# Tuning a minibinder against a VOC domain-containing protein

The starting design is a 64-residue minibinder that rests two helices and their neighbouring loops against its target, a VOC domain-containing protein.

Target sequence: MAAPFRKLEYLYVGTSDFERDLAYYRDVLKAELVWNLTGFGAHVAAFKVGLGPLLLIADHRPAPSCMPVYAVEDLDAAVRALKKRGWKPHGGRIEIPNGPCQPFEDPSGNRFAIFENVRPNVFR

Starting binder: EERMSEKFTKEEAESKLRKDKRNLKRLLENPPYYDKDDPDFKFALRNNKEAIKELEEKLEELDQ

Computed backbone of the complex, before any changes:
């Protein structure tokens, strides 16, 4: 398999004060709130800021941080193929509402994740 | 704000619950090579445990 990465789905942004930051995106940036969810150990809100990925503000991420999340077609297959090339996961696999998500680091310590959308309609 | 479990149909909740249990077992039995204090690893444990609890509660309510 060549590179498994597809669309940049999310930018996962940490917050140190969820309600303050929610109001900032909504009222100062005038971003569109798409969803605002609690549960599964976290509080996360999704904003449409521009035409690109959804921006997720999340209380389970370090603040400040920004983690790009790329879609893959099949997470288990992508993980197996990438490991053969010297890739390794960092952080544990999580299950976000649309599907499983696996963080990793590049050699410089920048954090990314790969994600498989197995429940595309969970927010419809 | 909404509760995340409310977004799932019964079938979706059952499917996710099976995956969460499998993933939690994997995390506990085969911990990753990286630092155990990694915030994403700590969250992975919390996320799977809380999802199992909340999805089981939802499914019990639906069976009443």
């Amino acid at each position: 398999m060549a590179a498994p990465f597809r669309k940049l789905e999310y930018l996962y942004v940490g917050t140190s004060d969820f309600e303050r930051d929610l109001a900032y995106y909504r009222d100062v940036l005038k971003a569109e709130l798409v969803w605002n969810l609690t549960g599964f150990g976290a509080h996360v809100a999704a904003f449409k800021v521009g035409l690109g990925p959804l921006l997720l503000i999340a209380d389970h991420r370090p603040a400040p941080s920004c983690m790009p999340v790329y879609a893959v077609e099949d997470l288990d297959a992508a993980v197996r193929a990438l490991k053969k090339r010297g890739w390794k996961p960092h952080g544990g696999r999580i299950e976000i509402p649309n599907g499983p998500c696996q963080p990793f680091e590049d050699p410089s310590g920048n954090r990314f994740a790969i994600f498989e959308n197995v429940r595309p309609n969970v927010f419809r | 704000e909404e509760r995340m479990s409310e977004k799932f149909t019964k079938e979706e909740a059952e499917s996710k619950l099976r995956k969460d249990k499998r993933n939690l077992k994997r995390l506990l039995e085969n911990p990753p090579y990286y630092d155990k204090d990694d915030p994403d690893f700590k969250f992975a444990l919390r996320n799977n445990k809380e999802a199992i609890k909340e999805l089981e509660e939802k499914l019990e309510e639906l069976d009443q």

The binder's N-terminal loop pairs with the backbone of target N36 and T38. Helix 1 lies beside target R119, while helix 2 runs from target R61 and R111 to target F40. All structures and binding outcomes here are computed predictions, untested by experiment. Each step makes swaps in the current lead, the best binder so far.

## 1. E1S and K16I

What happens when E1S and K16I remove charges from the N-terminus and helix 1? The result is a better predicted binder and becomes the current lead. S1 sheds a like-charge pairing with target E19. I16 loses target F40 but still touches target E95 and R119, without a positive charge beside the arginine. Either swap may relieve repulsion.

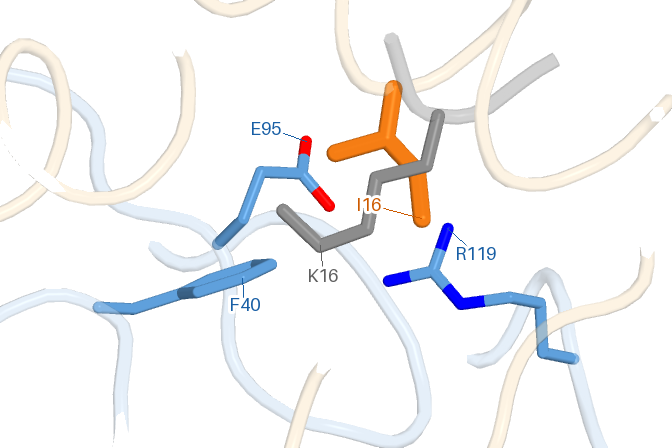
K16I beside target F40, E95 and R119, with the old side chain gray, the new one orange and target residues blue. In every panel, a dashed line is a polar contact in that particular model; the description keeps to bonds found in a majority of the models.

## 2. D40W and F43Q

How does helix 2 respond to D40W and F43Q? This design is expected to be a much weaker binder. W40 touches target R61 and R111 but cannot replace aspartate's salt bridges. Q43 keeps target H60 while losing the phenyl ring's contacts with target G41, A42 and I94.

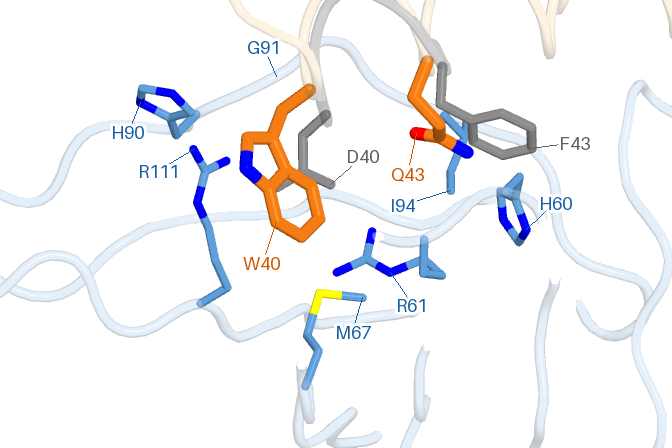
D40W and F43Q near target H60, R61, I94 and R111.

## 3. Y33D and D40L

What about Y33D, in the loop between the helices, with D40L? They give a far poorer predicted binder, with no reliable placement. The lead's Y33 lies against target K88, and its D40 pairs with two target arginines. Losing either the ring or the charge could be responsible.

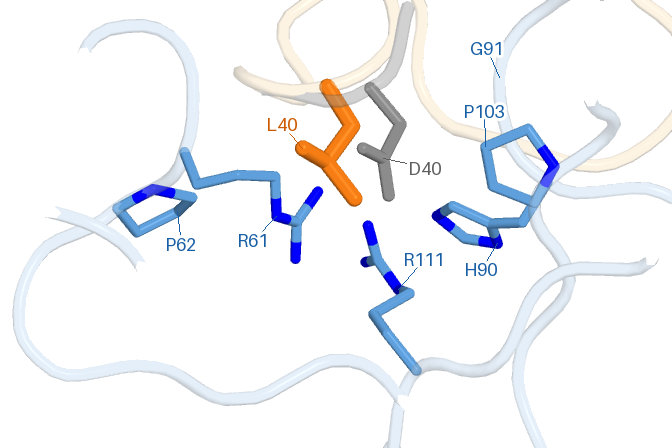
D40L, overlaid on the lead's pose, near target R61 and R111.

## 4. S1R and D40Y

Where do S1R and D40Y take the design? It becomes a far poorer predicted binder whose position is uncertain. Arginine replaces a small residue beside target N36, and tyrosine removes the charge facing target R61 and R111, a plausible cost.

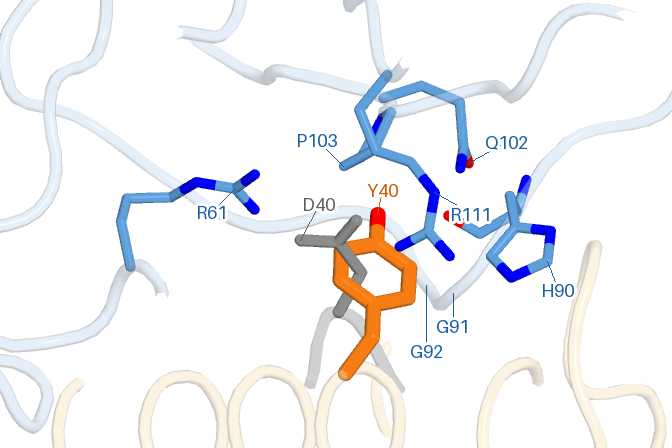
D40Y, superimposed on the lead's pose, near target R61, H90 and R111.

## 5. N23R and E54I

What follows from N23R in helix 1 and E54I in helix 2? A much weaker binder is expected, and no dependable pose emerges. R23 could repel target R93, while isoleucine's side chain cannot hydrogen-bond to the backbone of target F40 as E54 does.

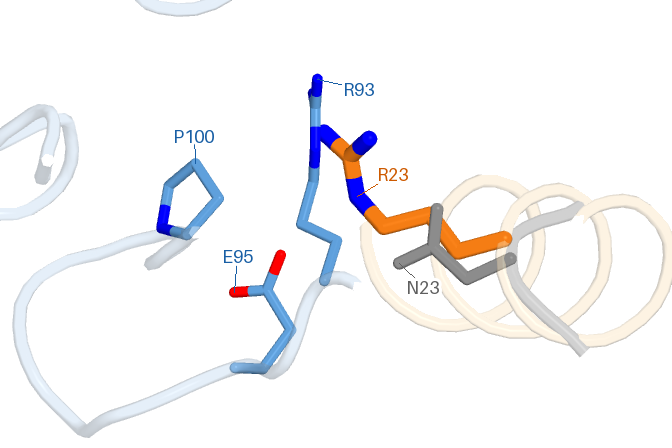
N23R, placed on the lead's pose, near target R93 and E95.

## 6. A51M and L55V

Can A51M and L55V redistribute bulk along helix 2? The variant is a far poorer predicted binder and cannot be placed reliably. Both original residues touch target F40, so methionine may crowd that ring, or valine may fall short of it.

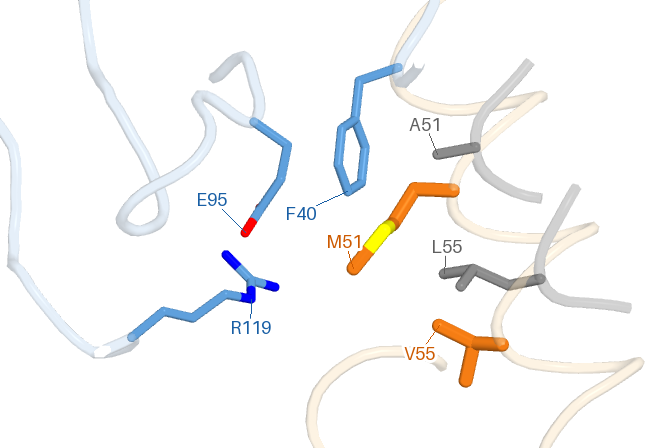
A51M and L55V with target F40, E95 and R119.

## 7. E50Q and E54L

What if E50Q and E54L neutralize two helix 2 glutamates? The design is expected to be a much weaker binder, with an unresolved pose. In the lead, these residues cover the target's G39–G41 loop. Leucine, like isoleucine earlier, cannot supply E54's hydrogen bond, though neither swap is tested alone.

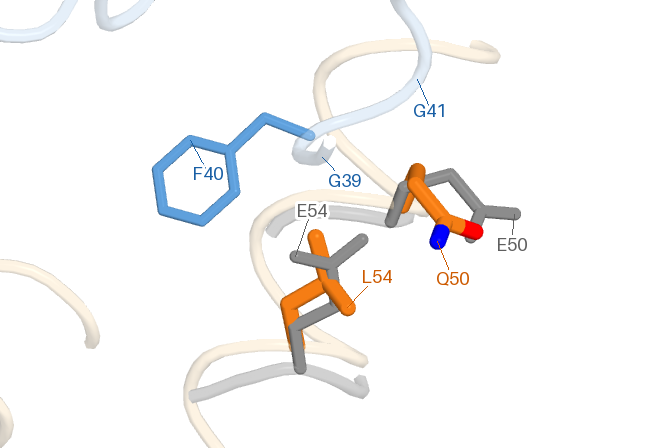
E50Q and E54L, overlaid on the lead's pose, beside target G39, F40 and G41.

## 8. Y33A and A51Y

How does removing one ring and adding another, through Y33A and A51Y, turn out? It yields a far poorer predicted binder. A33 gives up target K88 and a hydrogen bond to the backbone of target P89. Y51 reaches target F40 and E95, but binder E2 loses its backbone pairing, suggesting a wider disturbance.

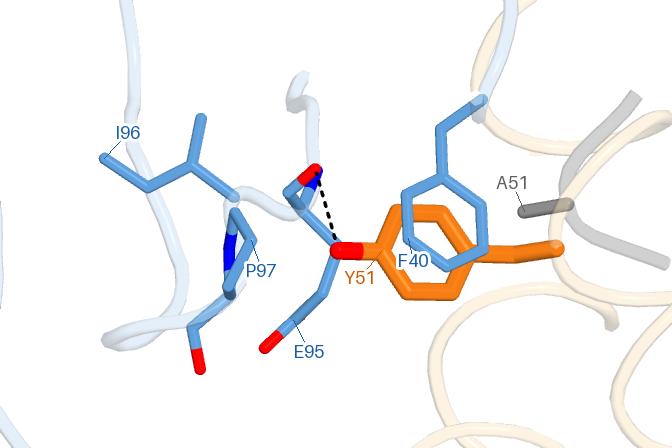
A51Y near target F40, E95, I96 and P97.

## 9. F8K and K19Y

What do F8K in the N-terminal loop and K19Y in helix 1 bring? A much weaker binder is expected, without a trustworthy pose. Tyrosine removes a positive charge near target R119, but lysine adds one in place of a ring nestled against target F40, R119 and V122. Losing that ring may dominate.

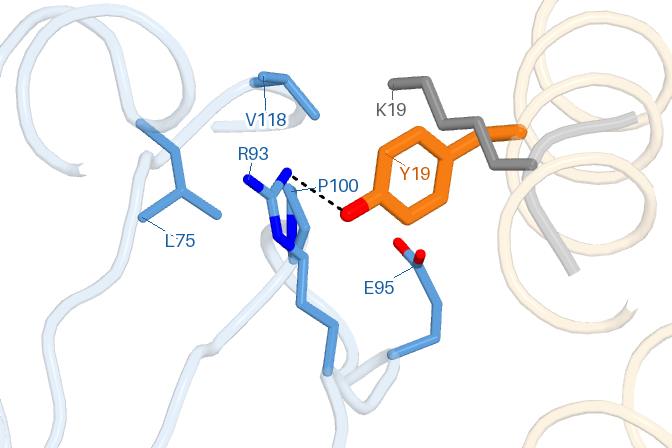
K19Y near target R93, E95 and V118.

## 10. R26K and A51P

How do the helices take R26K and A51P? This is a poorer predicted binder. Neither residue at binder position 26 holds a steady target contact, and P51 still touches target F40. Proline may strain helix 2, although the local contacts offer no clear explanation.

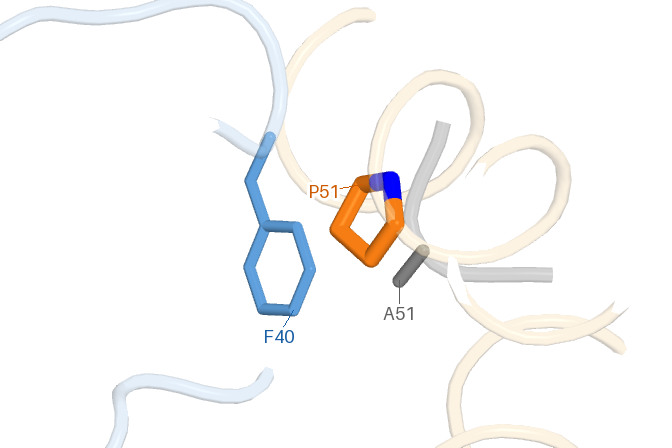
A51P beside target F40.

## 11. E2I and K7L

What happens when E2I and K7L make the N-terminal loop more hydrophobic? The design is expected to be a stronger binder, and both swaps join the current lead. I2 preserves the backbone pairing and adds contact with target L37. L7 touches target L37 and F123, as lysine does, and also target P97 and V122. Together they probably cover this nonpolar patch better.

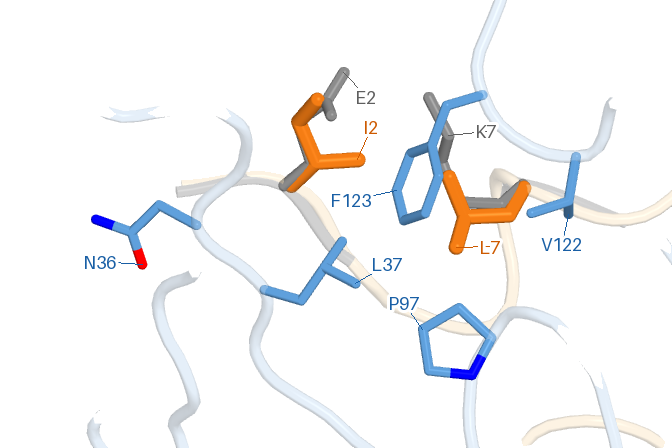
E2I and K7L against target N36, L37, P97, V122 and F123.

## 12. E12Q and D40E

Do swaps as modest as E12Q and D40E matter? They produce a poorer predicted binder. Q12 stays against target R119 but lacks a complementary charge. E40 keeps both salt bridges while trading target P103 for H90, so side-chain length may matter too.

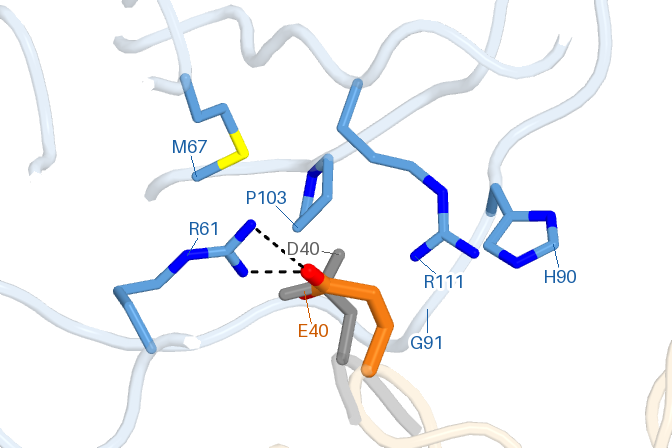
D40E among target R61, H90, P103 and R111.

## 13. D20N and R46H

What comes of D20N in helix 1 and R46H in helix 2? The pair is expected to give a weaker binder. Binder position 20 only grazes target E95 either way. H46 still touches target G41 but loses arginine's hydrogen bond to its backbone, perhaps through shorter reach.

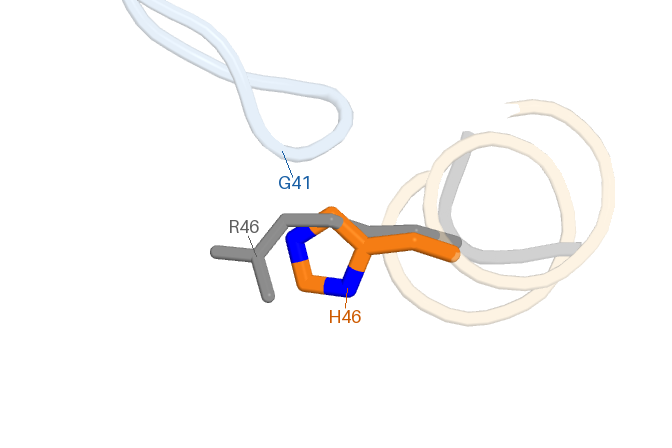
R46H beside target G41.

## 14. S1V and D20E

How does the lead fare with S1V and D20E? The variant is a far poorer predicted binder. V1 adds contacts with target L37 and T38, but the longer E20 brings negative charge close to target E95. Repulsion may outweigh the extra packing.

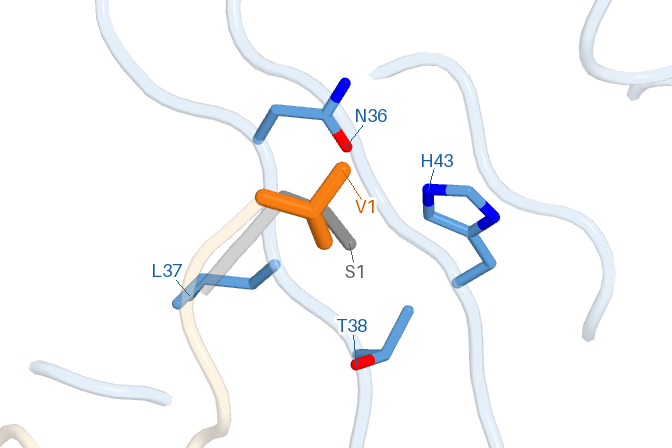
S1V near target N36, L37 and T38.

## 15. I2Q and F43L

What is the effect of I2Q with F43L? A weaker binder is expected. Q2 retains the backbone pairing and touches target L37. L43 keeps target H60 and I94 and gains R61, but loses target G41 and A42, suggesting that a flat ring spans this site better.

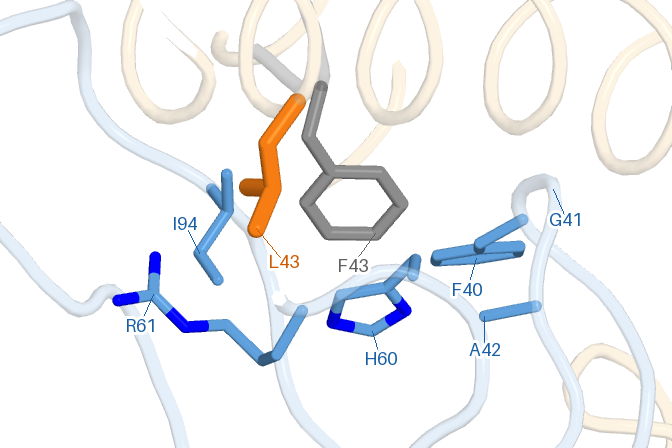
F43L among target G41, A42, H60, R61 and I94.

## 16. Y33E and D40Y

Can an acid and a ring trade places through Y33E and D40Y? The exchange makes a poorer predicted binder. E33 has no lasting hold on target K88 or P89. Y40 rests against target P62 and R111, but both of aspartate's salt bridges disappear.

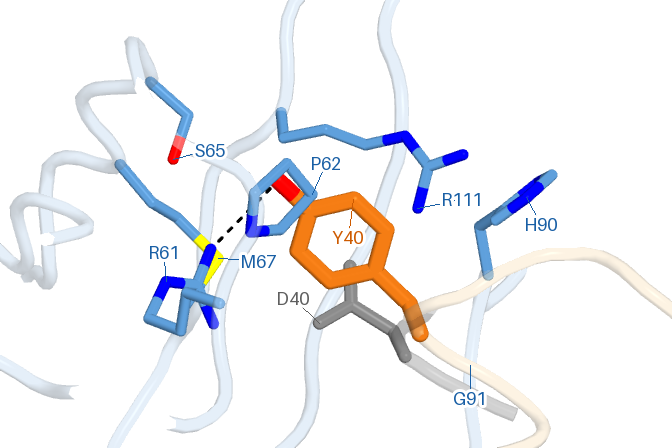
D40Y near target R61, P62 and R111.

## 17. D40S and A51D

What if D40S and A51D move a negative charge along helix 2? This is expected to be a much weaker binder, and its pose shifts. S40 forms no salt bridges and merely brushes target E95. D51 loses target F40, whose nonpolar ring probably suits alanine better.

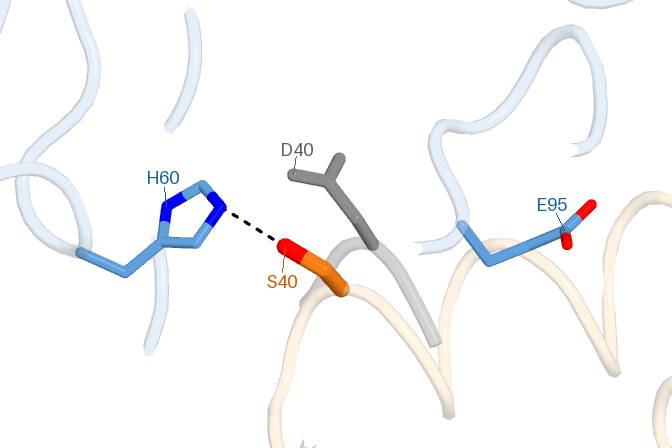
D40S near target H60 and E95, with the lead overlaid on the new pose.

## 18. F8M and D40R

How do F8M and D40R compare with the lead? They make a far poorer predicted binder with no settled placement. R40 would probably repel target R61 and R111, while methionine may fit less snugly than phenylalanine against target F40 and V122.

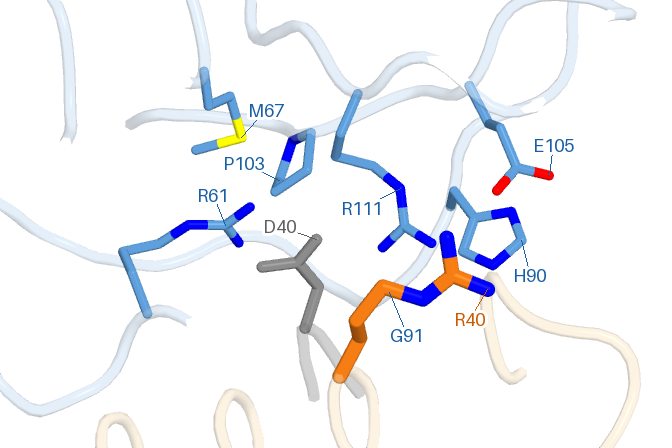
D40R, superimposed on the lead's pose, near target R61, E105 and R111.

## 19. F41W and E50D

What do F41W and E50D do in helix 2? The outcome is a poorer predicted binder. W41, like phenylalanine, only skims target G91, and D50 gains a hydrogen bond to the backbone of target G41. The cost may lie elsewhere, as binder Y33, Y34 and P39 lose interactions with target P89, G91 and P62, respectively.

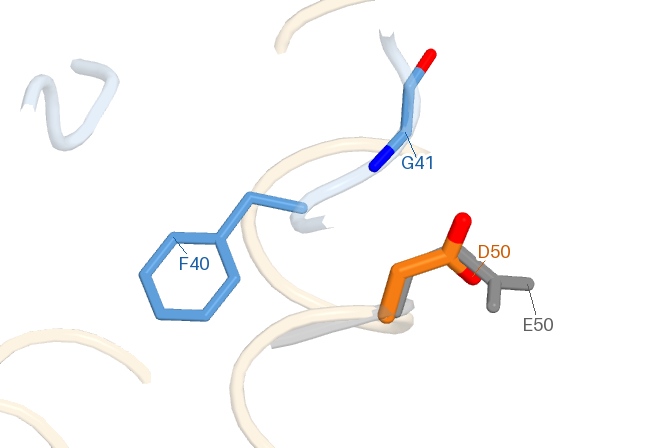
E50D beside target F40 and G41.

## What the target wants

The best design comes from step 11 and carries E1S, E2I, K7L and K16I. It is a far better predicted binder than the start, with a confidently modelled interface.

Final binder: SIRMSELFTKEEAESILRKDKRNLKRLLENPPYYDKDDPDFKFALRNNKEAIKELEEKLEELDQ

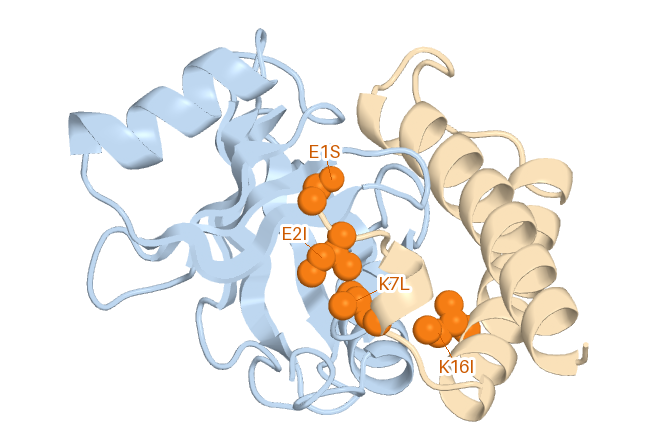
The final complex, with the target pale blue, the binder pale orange and the changed side chains as orange spheres.

Because the swaps come in pairs, individual preferences remain inferences. The predictions favor hydrophobic residues at binder positions 2 and 7 over the patch around target L37, with backbone pairing to target N36 and T38 intact. They also favor uncharged serine at binder position 1, isoleucine at 16, and aromatic rings at 8, 33 and 43.

The most consistent preference is for aspartate at binder position 40, facing target R61 and R111: every variant replacing it is a poorer predicted binder, even with glutamate. Around target F40 and G41, the predictions favor hydrogen bonds from binder R46 and E54, alongside a small A51 and a nonpolar L55. They discourage bulk, charge or proline at binder position 51, and new like charges near target E95 or the target's arginines.